Side-chain changes in a nanobody against a DUF2829 protein

A phenylalanine at the end of a helix stood out in the site studied here, on a DUF2829 domain-containing protein from Bacillota. The binder was a 117-residue nanobody. All structures were computer models, and every effect on binding was predicted from them rather than measured. Residues are numbered sequentially along each chain, not by an antibody scheme.

Target sequence: MKFERAFKFMQAGEKIKLPSWGGYWYWDDEKKTVIMHTKDGKEMDIRETERVIYTLSNIFDDGWVLADEENCPELGGVATFGFDEAVKYLKRGFKVKRKGWNGKDQYIELATNVSFKTPNDEVINVDHADMGNKAVAFHGTSGIQLGWLVSQSDMLSNDWIFVED

Starting nanobody: EVQLVESGGGLVQPGGSLRLSCAASGGTISNSIMGWFRQAPGKEREFVAAIVQTYGIPAYADSVKGRFTISADNSKNTAYLQMNSLKPEDTAVYYCAKLDRAKRWDWGQGTLVTVSS

Co-folded model of the target and the binder:
Amino acid sequence: MKFERAFKFMQAGEKIKLPSWGGYWYWDDEKKTVIMHTKDGKEMDIRETERVIYTLSNIFDDGWVLADEENCPELGGVATFGFDEAVKYLKRGFKVKRKGWNGKDQYIELATNVSFKTPNDEVINVDHADMGNKAVAFHGTSGIQLGWLVSQSDMLSNDWIFVED
Amino acid sequence: EVQLVESGGGLVQPGGSLRLSCAASGGTISNSIMGWFRQAPGKEREFVAAIVQTYGIPAYADSVKGRFTISADNSKNTAYLQMNSLKPEDTAVYYCAKLDRAKRWDWGQGTLVTVSS
């Protein structure tokens, strides 16, 4: 939602955040200001921030959500990210998934050193001009699929999360 | 094209007051972050104050907190900086700035404030 709408919810007693945040903002009715609850559990009046322009420029983001125990680390939840960040994390060796995937233990990870054996017992090492010997592995309910088929929904979603080991 | 015109700068004694004005034209301030920055000779431009006009949320640099007050008047399309208890360290060229939704900056030409006895 746009900040104008999120601000009205915040003044009504809700906590608001951007999806990637560990913390949240809320309204202090006595001080008539926004209190920032940081990812480190510290509370700060927004008027006291050292990085004023960076902090206030968040009002131009259209991705505001209500903060809760599902989406906010400081409330016991997990932060989410977009597909661009999911790909960066994949390349770093992290396991990632969509929060909205319904299958238990579904996730993607980067496979490296990919090879296969032919029926004639020959080992072929994968080597591609662009990908080298790498592939994206999808861990699904029916097993592992080497060569994950990304959808437009997966690419355009902002509900990507880490999978803990 | 947005244009910002500052006024109200001048020479003032320590402990004195000045009110700076920033009149905007070619665009409204109501959906913007309005700010004041300053640059002393031989120093980099530094943040002074900002206000999120629609929500009335002001913020200040530590060096001016309690002495300066930022405000804005949507009906006049103008931002203000009330500067009280001025110190020699406040001597600088003061710039009005507007940050819009596209994160584009518009800057004024600056107004000189000199605090000297």

That phenylalanine, target Phe60, shared a largely hydrophobic helical face with target Val52, Ile53, Leu56, Ser57 and Ile59. Another target helix supplied Phe3, Glu4 and Phe7, while target loops added the charged Arg47, Glu48, Asp61 and Asp62. Each variant was made from the parent sequence, meaning the best nanobody so far, and compared with it.

The first variant combined p.Ile33Tyr in CDR1 with p.Arg101Ile in CDR3 and was predicted to diminish binding greatly. Binder Ile33 had rested against target Leu56, Ser57 and Phe60, while binder Arg101 lay against target Phe60 and formed a salt bridge with target Asp62. No reliable complex emerged. Tyrosine may have crowded the helix, and isoleucine could not supply the lost charge.

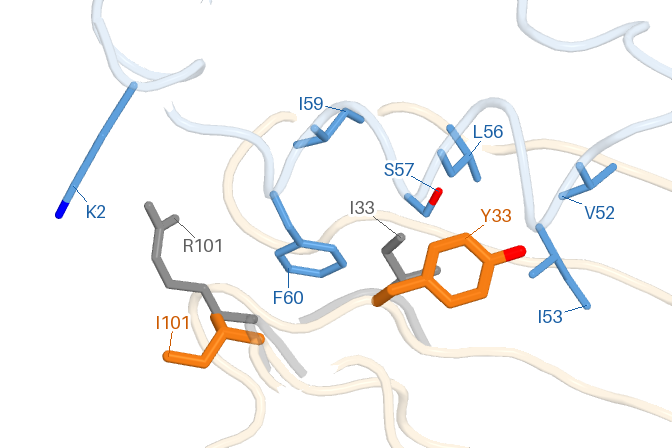
The p.Ile33Tyr and p.Arg101Ile changes near target Leu56, Ser57 and Phe60, with old side chains gray, new ones orange and target residues blue. In every panel, a dashed line is a polar contact in that particular model; the text follows the consensus of the predictions, so the two can differ.

In CDR2, p.Ile57Gln with p.Pro58Tyr gave a predicted loss. Binder Ile57 had grazed target Phe7, Val34, Ile46 and Arg47, and binder Pro58 had leaned on that arginine. The variant's placement was uncertain, but a polar amide may have suited this mostly nonpolar edge poorly, or the tyrosine may have been too bulky.

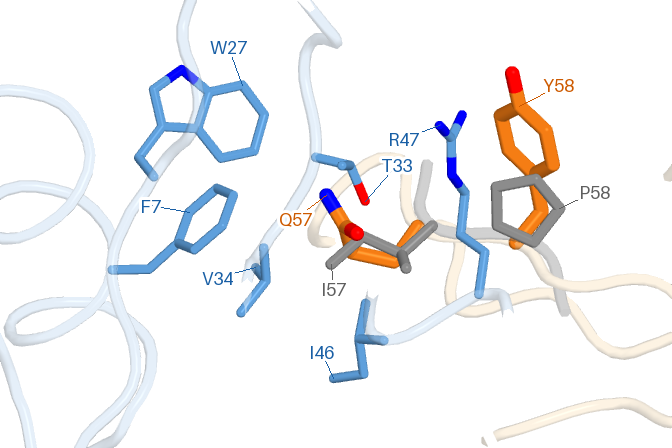
The p.Ile57Gln and p.Pro58Tyr changes with target Phe7, Val34, Ile46 and Arg47.

Pairing p.Ile33Phe with p.Ile57Val was predicted to be very harmful. Valine only shortened a peripheral side chain, whereas phenylalanine put a ring where isoleucine had met target Leu56, Ser57 and Phe60. As with tyrosine, the nanobody could not be placed confidently. This suggested limited room at binder position 33, although neither ring was tested alone.

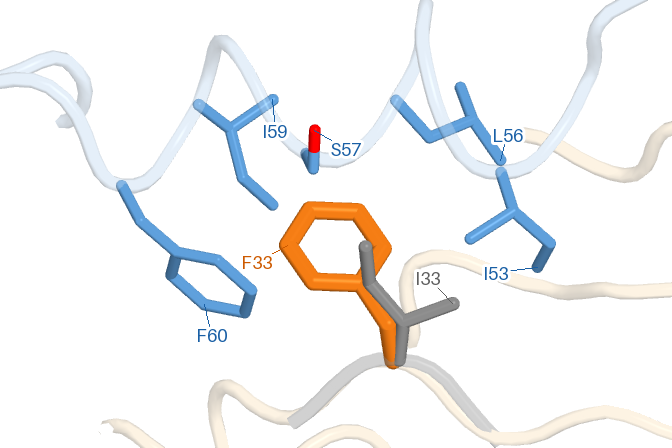
The p.Ile33Phe change laid onto the earlier design's pose, beside target Leu56, Ser57 and Phe60.

A predicted loss followed p.Tyr55Val in CDR2 and p.Asp100Val in CDR3. Binder Tyr55 had spread across target Phe3, Glu4, Phe7 and Ile59, while binder Asp100 only brushed target Phe60. The new contacts could not be established, but valine probably lacked the reach to cover that aromatic patch.

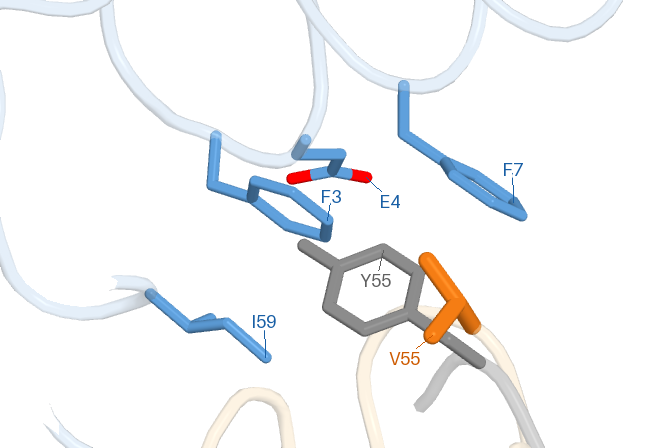
The p.Tyr55Val change facing target Phe3, Glu4, Phe7 and Ile59.

Together, p.Ala50Phe and p.Asp100Phe were predicted to diminish binding sharply. The methyl group of binder Ala50, in CDR2, had sat just within reach of target Val52, Ile53 and Leu56, and the aspartate had skirted target Phe60. No dependable binding arrangement was found. A light contact need not mean spare room, and either ring may have overfilled its space.

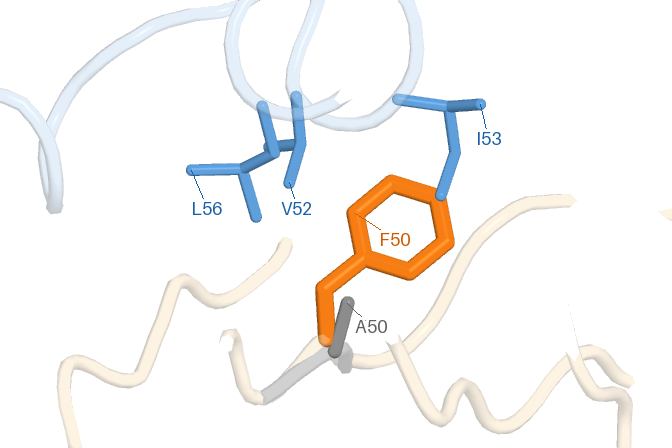
The p.Ala50Phe change laid onto the earlier design's pose, with target Val52, Ile53 and Leu56.

Combining p.Tyr55Val with p.Asp100Phe produced a large predicted loss. The ring that had covered target Phe3 and Phe7 was again missing, and the complex was again uncertain. This variant differed from the earlier Val55 variant only at binder position 100, so in that background phenylalanine seemed less acceptable than valine there.

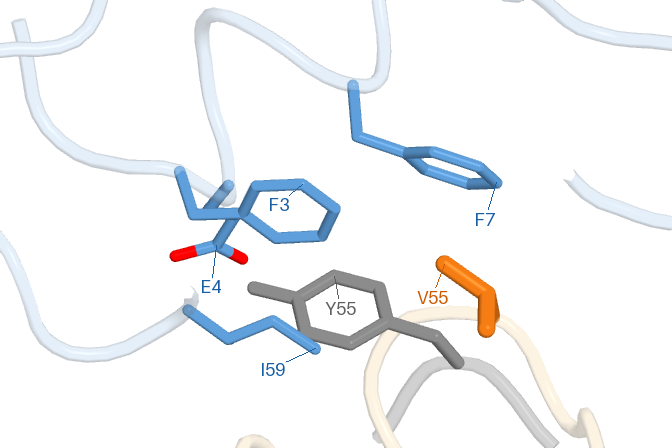
The p.Tyr55Val change among target Phe3, Glu4, Phe7 and Ile59.

The CDR2 pair p.Ala50Pro and p.Tyr55Glu was predicted to be severely harmful. Glutamate put a negative charge where tyrosine had met two target phenylalanines and the acidic target Glu4. Proline, which lacks a backbone amide hydrogen, may have disturbed the strand facing target Ile53. Without a trustworthy model of the complex, both explanations remained inferences.

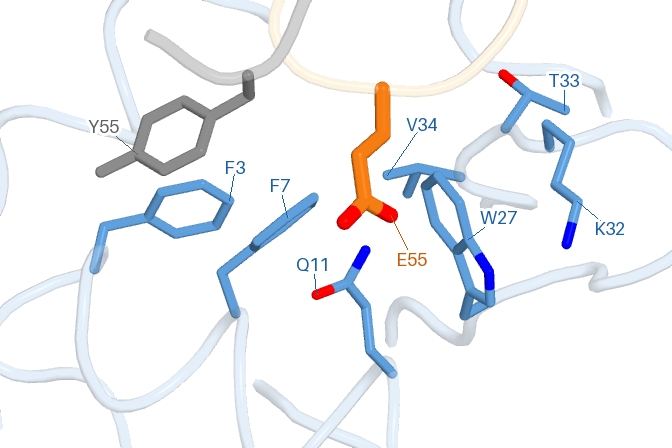
The p.Tyr55Glu change laid onto the earlier design's pose, near target Phe3, Phe7, Gln11 and Trp27.

With p.Ser32Asn in CDR1 and p.Asp100Ile, binding was predicted to diminish greatly. Both original residues had made only glancing contact with target Phe60, and the variant had no well-defined position, so contacts did not explain the result. One of the two may have helped shape its own loop.

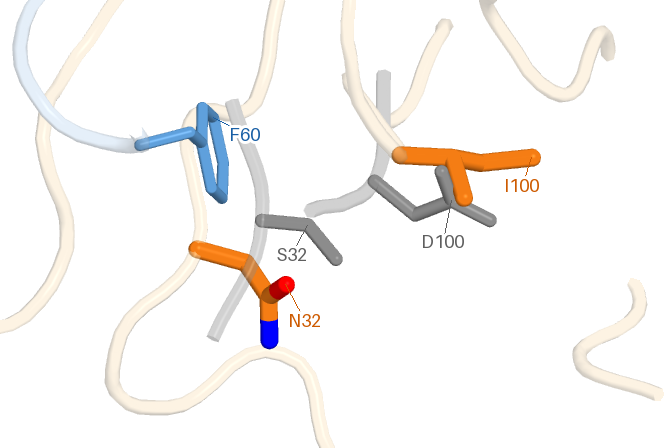
The p.Ser32Asn and p.Asp100Ile changes beside target Phe60.

Introducing p.Val52Leu and p.Ile57Leu into CDR2 was predicted to be harmless, with no clear gain. Binder Leu52 kept the valine's contacts with target Leu56 and Ile59, and binder Leu57 settled against target Val34, which isoleucine had only skimmed. Similar aliphatic side chains apparently did similar work. The parent sequence stayed unchanged.

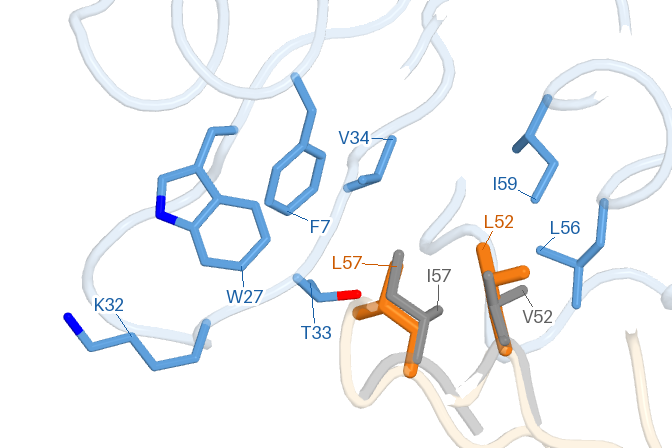
The p.Val52Leu and p.Ile57Leu changes with target Phe7, Val34, Leu56 and Ile59.

In CDR3, p.Leu99Arg plus p.Arg101Lys brought a large predicted loss. Both original side chains had pressed against target Phe60, and no convincing complex was obtained without them. Arginine at binder position 99 introduced charge at a hydrophobic contact. Lysine kept the charge that had paired with target Asp62, but may have lacked arginine's reach and flat packing surface.

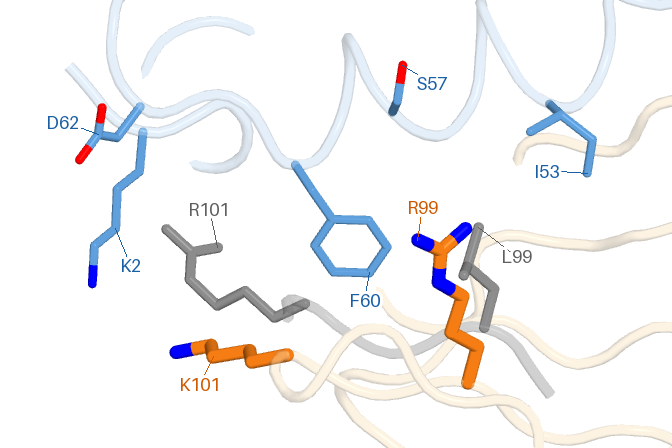
The p.Leu99Arg and p.Arg101Lys changes near target Ser57, Phe60 and Asp62.

The variant carrying p.Tyr55His and p.Leu99Phe was predicted to be harmful. Histidine offered a smaller, more polar ring to target Phe3 and Phe7, while phenylalanine added bulk where leucine had met target Phe60. Its binding geometry was unresolved, so either mismatch could have been responsible.

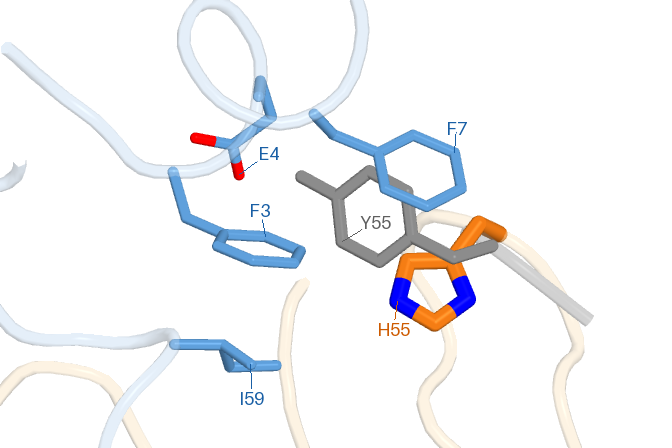
The p.Tyr55His change opposite target Phe3, Glu4, Phe7 and Ile59.

Together, p.Thr54Ser in CDR2 and p.Ala102Ser in CDR3 were predicted to boost binding. Neither position touched the target consistently, before or after. Elsewhere, binder Ala50 gained packing against target Ile53, and binder Ile57 against target Arg47. The serines may have let the loops settle differently, although their separate effects were unknown. Both were carried forward into the new parent sequence.

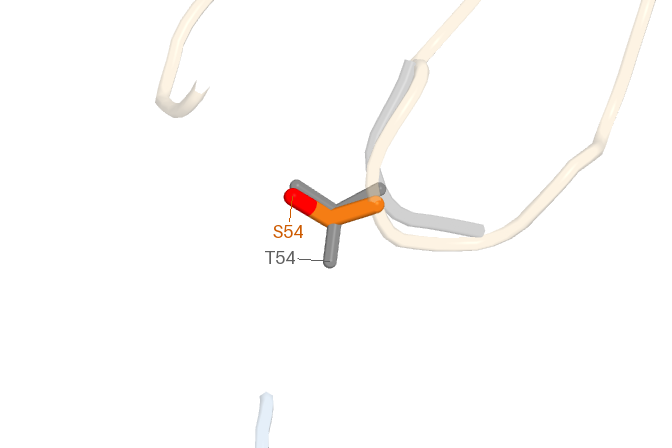
The p.Thr54Ser change, with no target residue close enough to be drawn.

On that background, p.Arg101Gly with p.Lys103Pro was predicted to be very harmful. Binder Arg101 had packed against target Phe60, hydrogen-bonded to its backbone and paired with target Asp62. Binder Lys103 had lain across target Ser57 and Phe60. The variant could not be positioned reliably, plausibly because both long side chains were gone and glycine and proline altered the backbone preferences of CDR3.

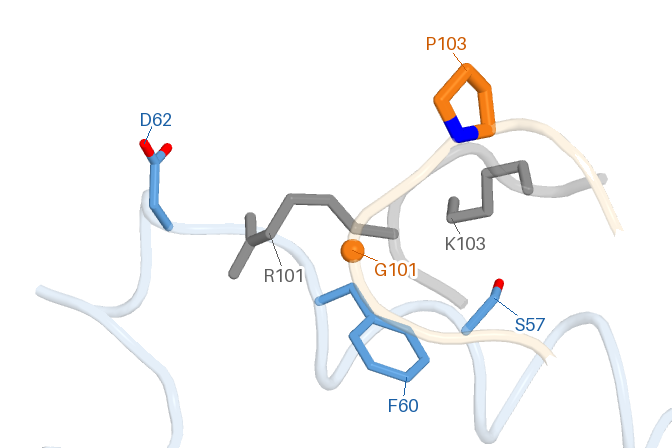
The p.Arg101Gly and p.Lys103Pro changes with target Ser57, Phe60 and Asp62.

The pair p.Leu99Val and p.Asp100Tyr gave a large predicted loss. Valine shortened a side chain that had reached target Phe60, and tyrosine replaced an aspartate that scarcely met it. The new interface was undetermined. Every variant with a hydrophobic or aromatic replacement for binder Asp100 had fared poorly, hinting at a structural role, but each also carried a second change.

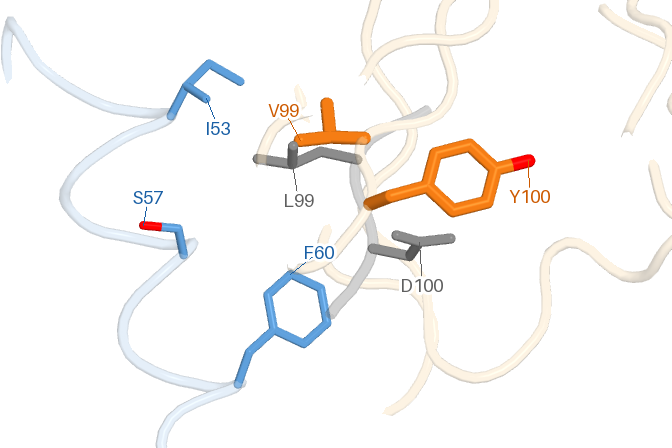
The p.Leu99Val and p.Asp100Tyr changes near target Ile53, Ser57 and Phe60.

In CDR1, p.Ile33Pro and p.Gly35Ser were predicted to diminish binding. Binder Pro33 still met target Leu56 and Phe60, trading target Ser57 for Ile59, while binder position 35 stayed out of steady contact. Binder Leu99 gained target Ser57, but binder Ala50, Val52 and Ile57 lost their packing against target Ile53, Leu56 and Arg47, respectively. The compact proline seemed to fit, yet the pair apparently loosened CDR2's hold.

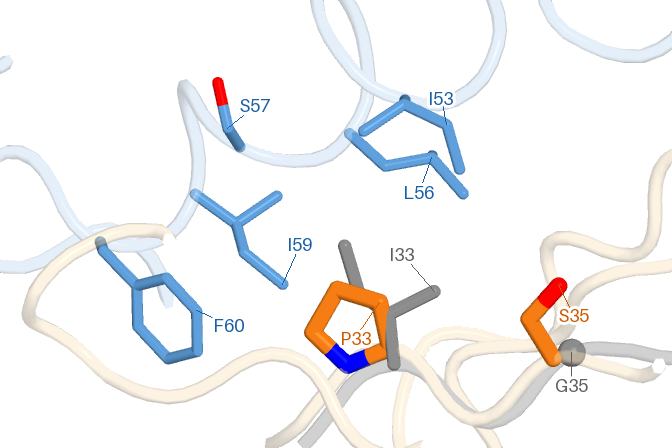
The p.Ile33Pro and p.Gly35Ser changes along target Ile53, Leu56, Ser57, Ile59 and Phe60.

Combining p.Tyr55Ile with p.Ile57Lys was predicted to be severely harmful. Isoleucine removed the ring lying on target Phe3 and Phe7, and lysine placed a positive charge at a position that had packed against target Arg47. Lost coverage and charge repulsion were plausible causes, though the modelled complex was too uncertain to show either.

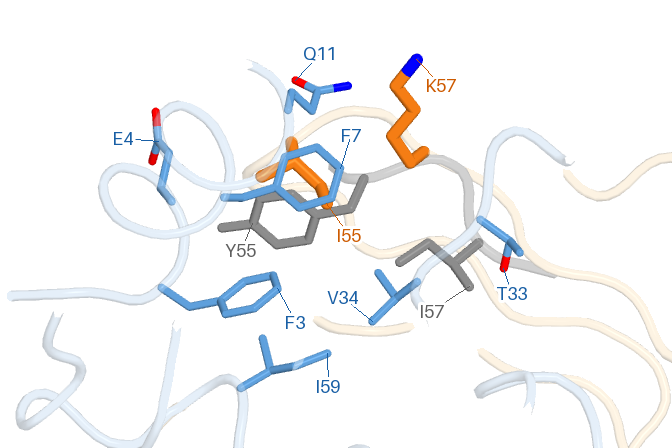
The p.Tyr55Ile and p.Ile57Lys changes with target Phe3, Phe7, Val34 and Ile59.

Pairing p.Pro58Ile in CDR2 with p.Trp105Phe in CDR3 produced a large predicted gain. Binder Ile58 only grazed target Arg47, as proline had in the parent sequence, and binder Phe105 kept tryptophan's contact with target Ile53. The differences lay elsewhere. Binder Ile33 reached target Ile59 while binder Val52 lost it, binder Ile57 moved from target Arg47 to Leu56, and binder Lys103 formed a salt bridge with target Asp61. A smaller ring or a backbone freed of proline may have reseated the nanobody on the helix. Both changes were kept.

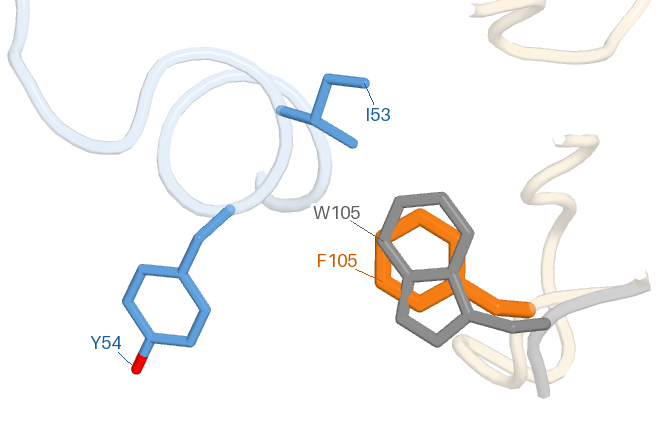
The p.Trp105Phe change beside target Ile53 and Tyr54.

The best design overall therefore carried p.Thr54Ser, p.Pro58Ile, p.Ala102Ser and p.Trp105Phe. Its interface was modelled confidently, with a large predicted gain over the starting nanobody.

Final nanobody: EVQLVESGGGLVQPGGSLRLSCAASGGTISNSIMGWFRQAPGKEREFVAAIVQSYGIIAYADSVKGRFTISADNSKNTAYLQMNSLKPEDTAVYYCAKLDRSKRFDWGQGTLVTVSS

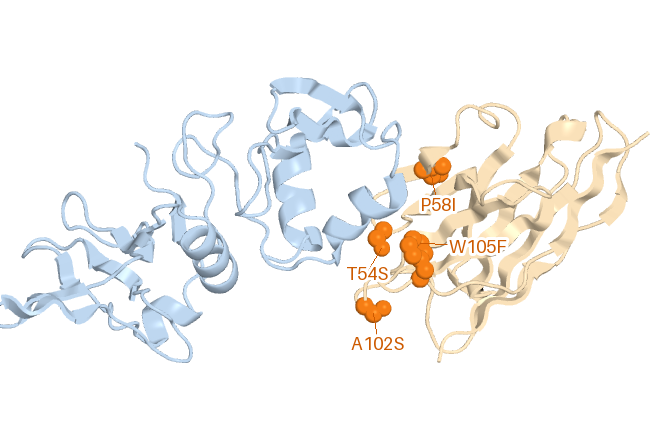
The whole final complex, with the target pale blue, the binder pale orange and side chains that differ from the start as orange spheres.

The predictions favored a close-fitting hydrophobic surface over the target helix. Binder Ile33 supplied an aliphatic side chain against target Ile53, Leu56, Ile59 and Phe60. The binder's framework Phe37 and Phe47 joined its Phe105 and small Ala50 around target Ile53. Binder Val52 and Ile57 covered target Leu56, with leucines tolerated at both positions in the starting background, and binder Ala59 met target Arg47 and Val52. A broad aromatic Tyr55 on the binder covered target Phe3 and Phe7.

At the acidic rim, the models favored positive side chains: binder Arg101 for target Asp62 and neighboring Phe60, binder Lys103 for target Asp61, and framework Lys65 for target Glu48. The binder's own Asp62 also lay near that glutamate, a possible repulsion that went untested.

Because changes came in pairs, the warnings were less certain for any single position. On the binder, the predictions argued against aromatic bulk or proline at 33 and 50, polar or charged residues at 57, and replacing Tyr55, Leu99, Asp100 or Arg101. They favored keeping those residues and making modest changes around them, with serines at 54 and 102 and isoleucine at 58 alongside phenylalanine at 105.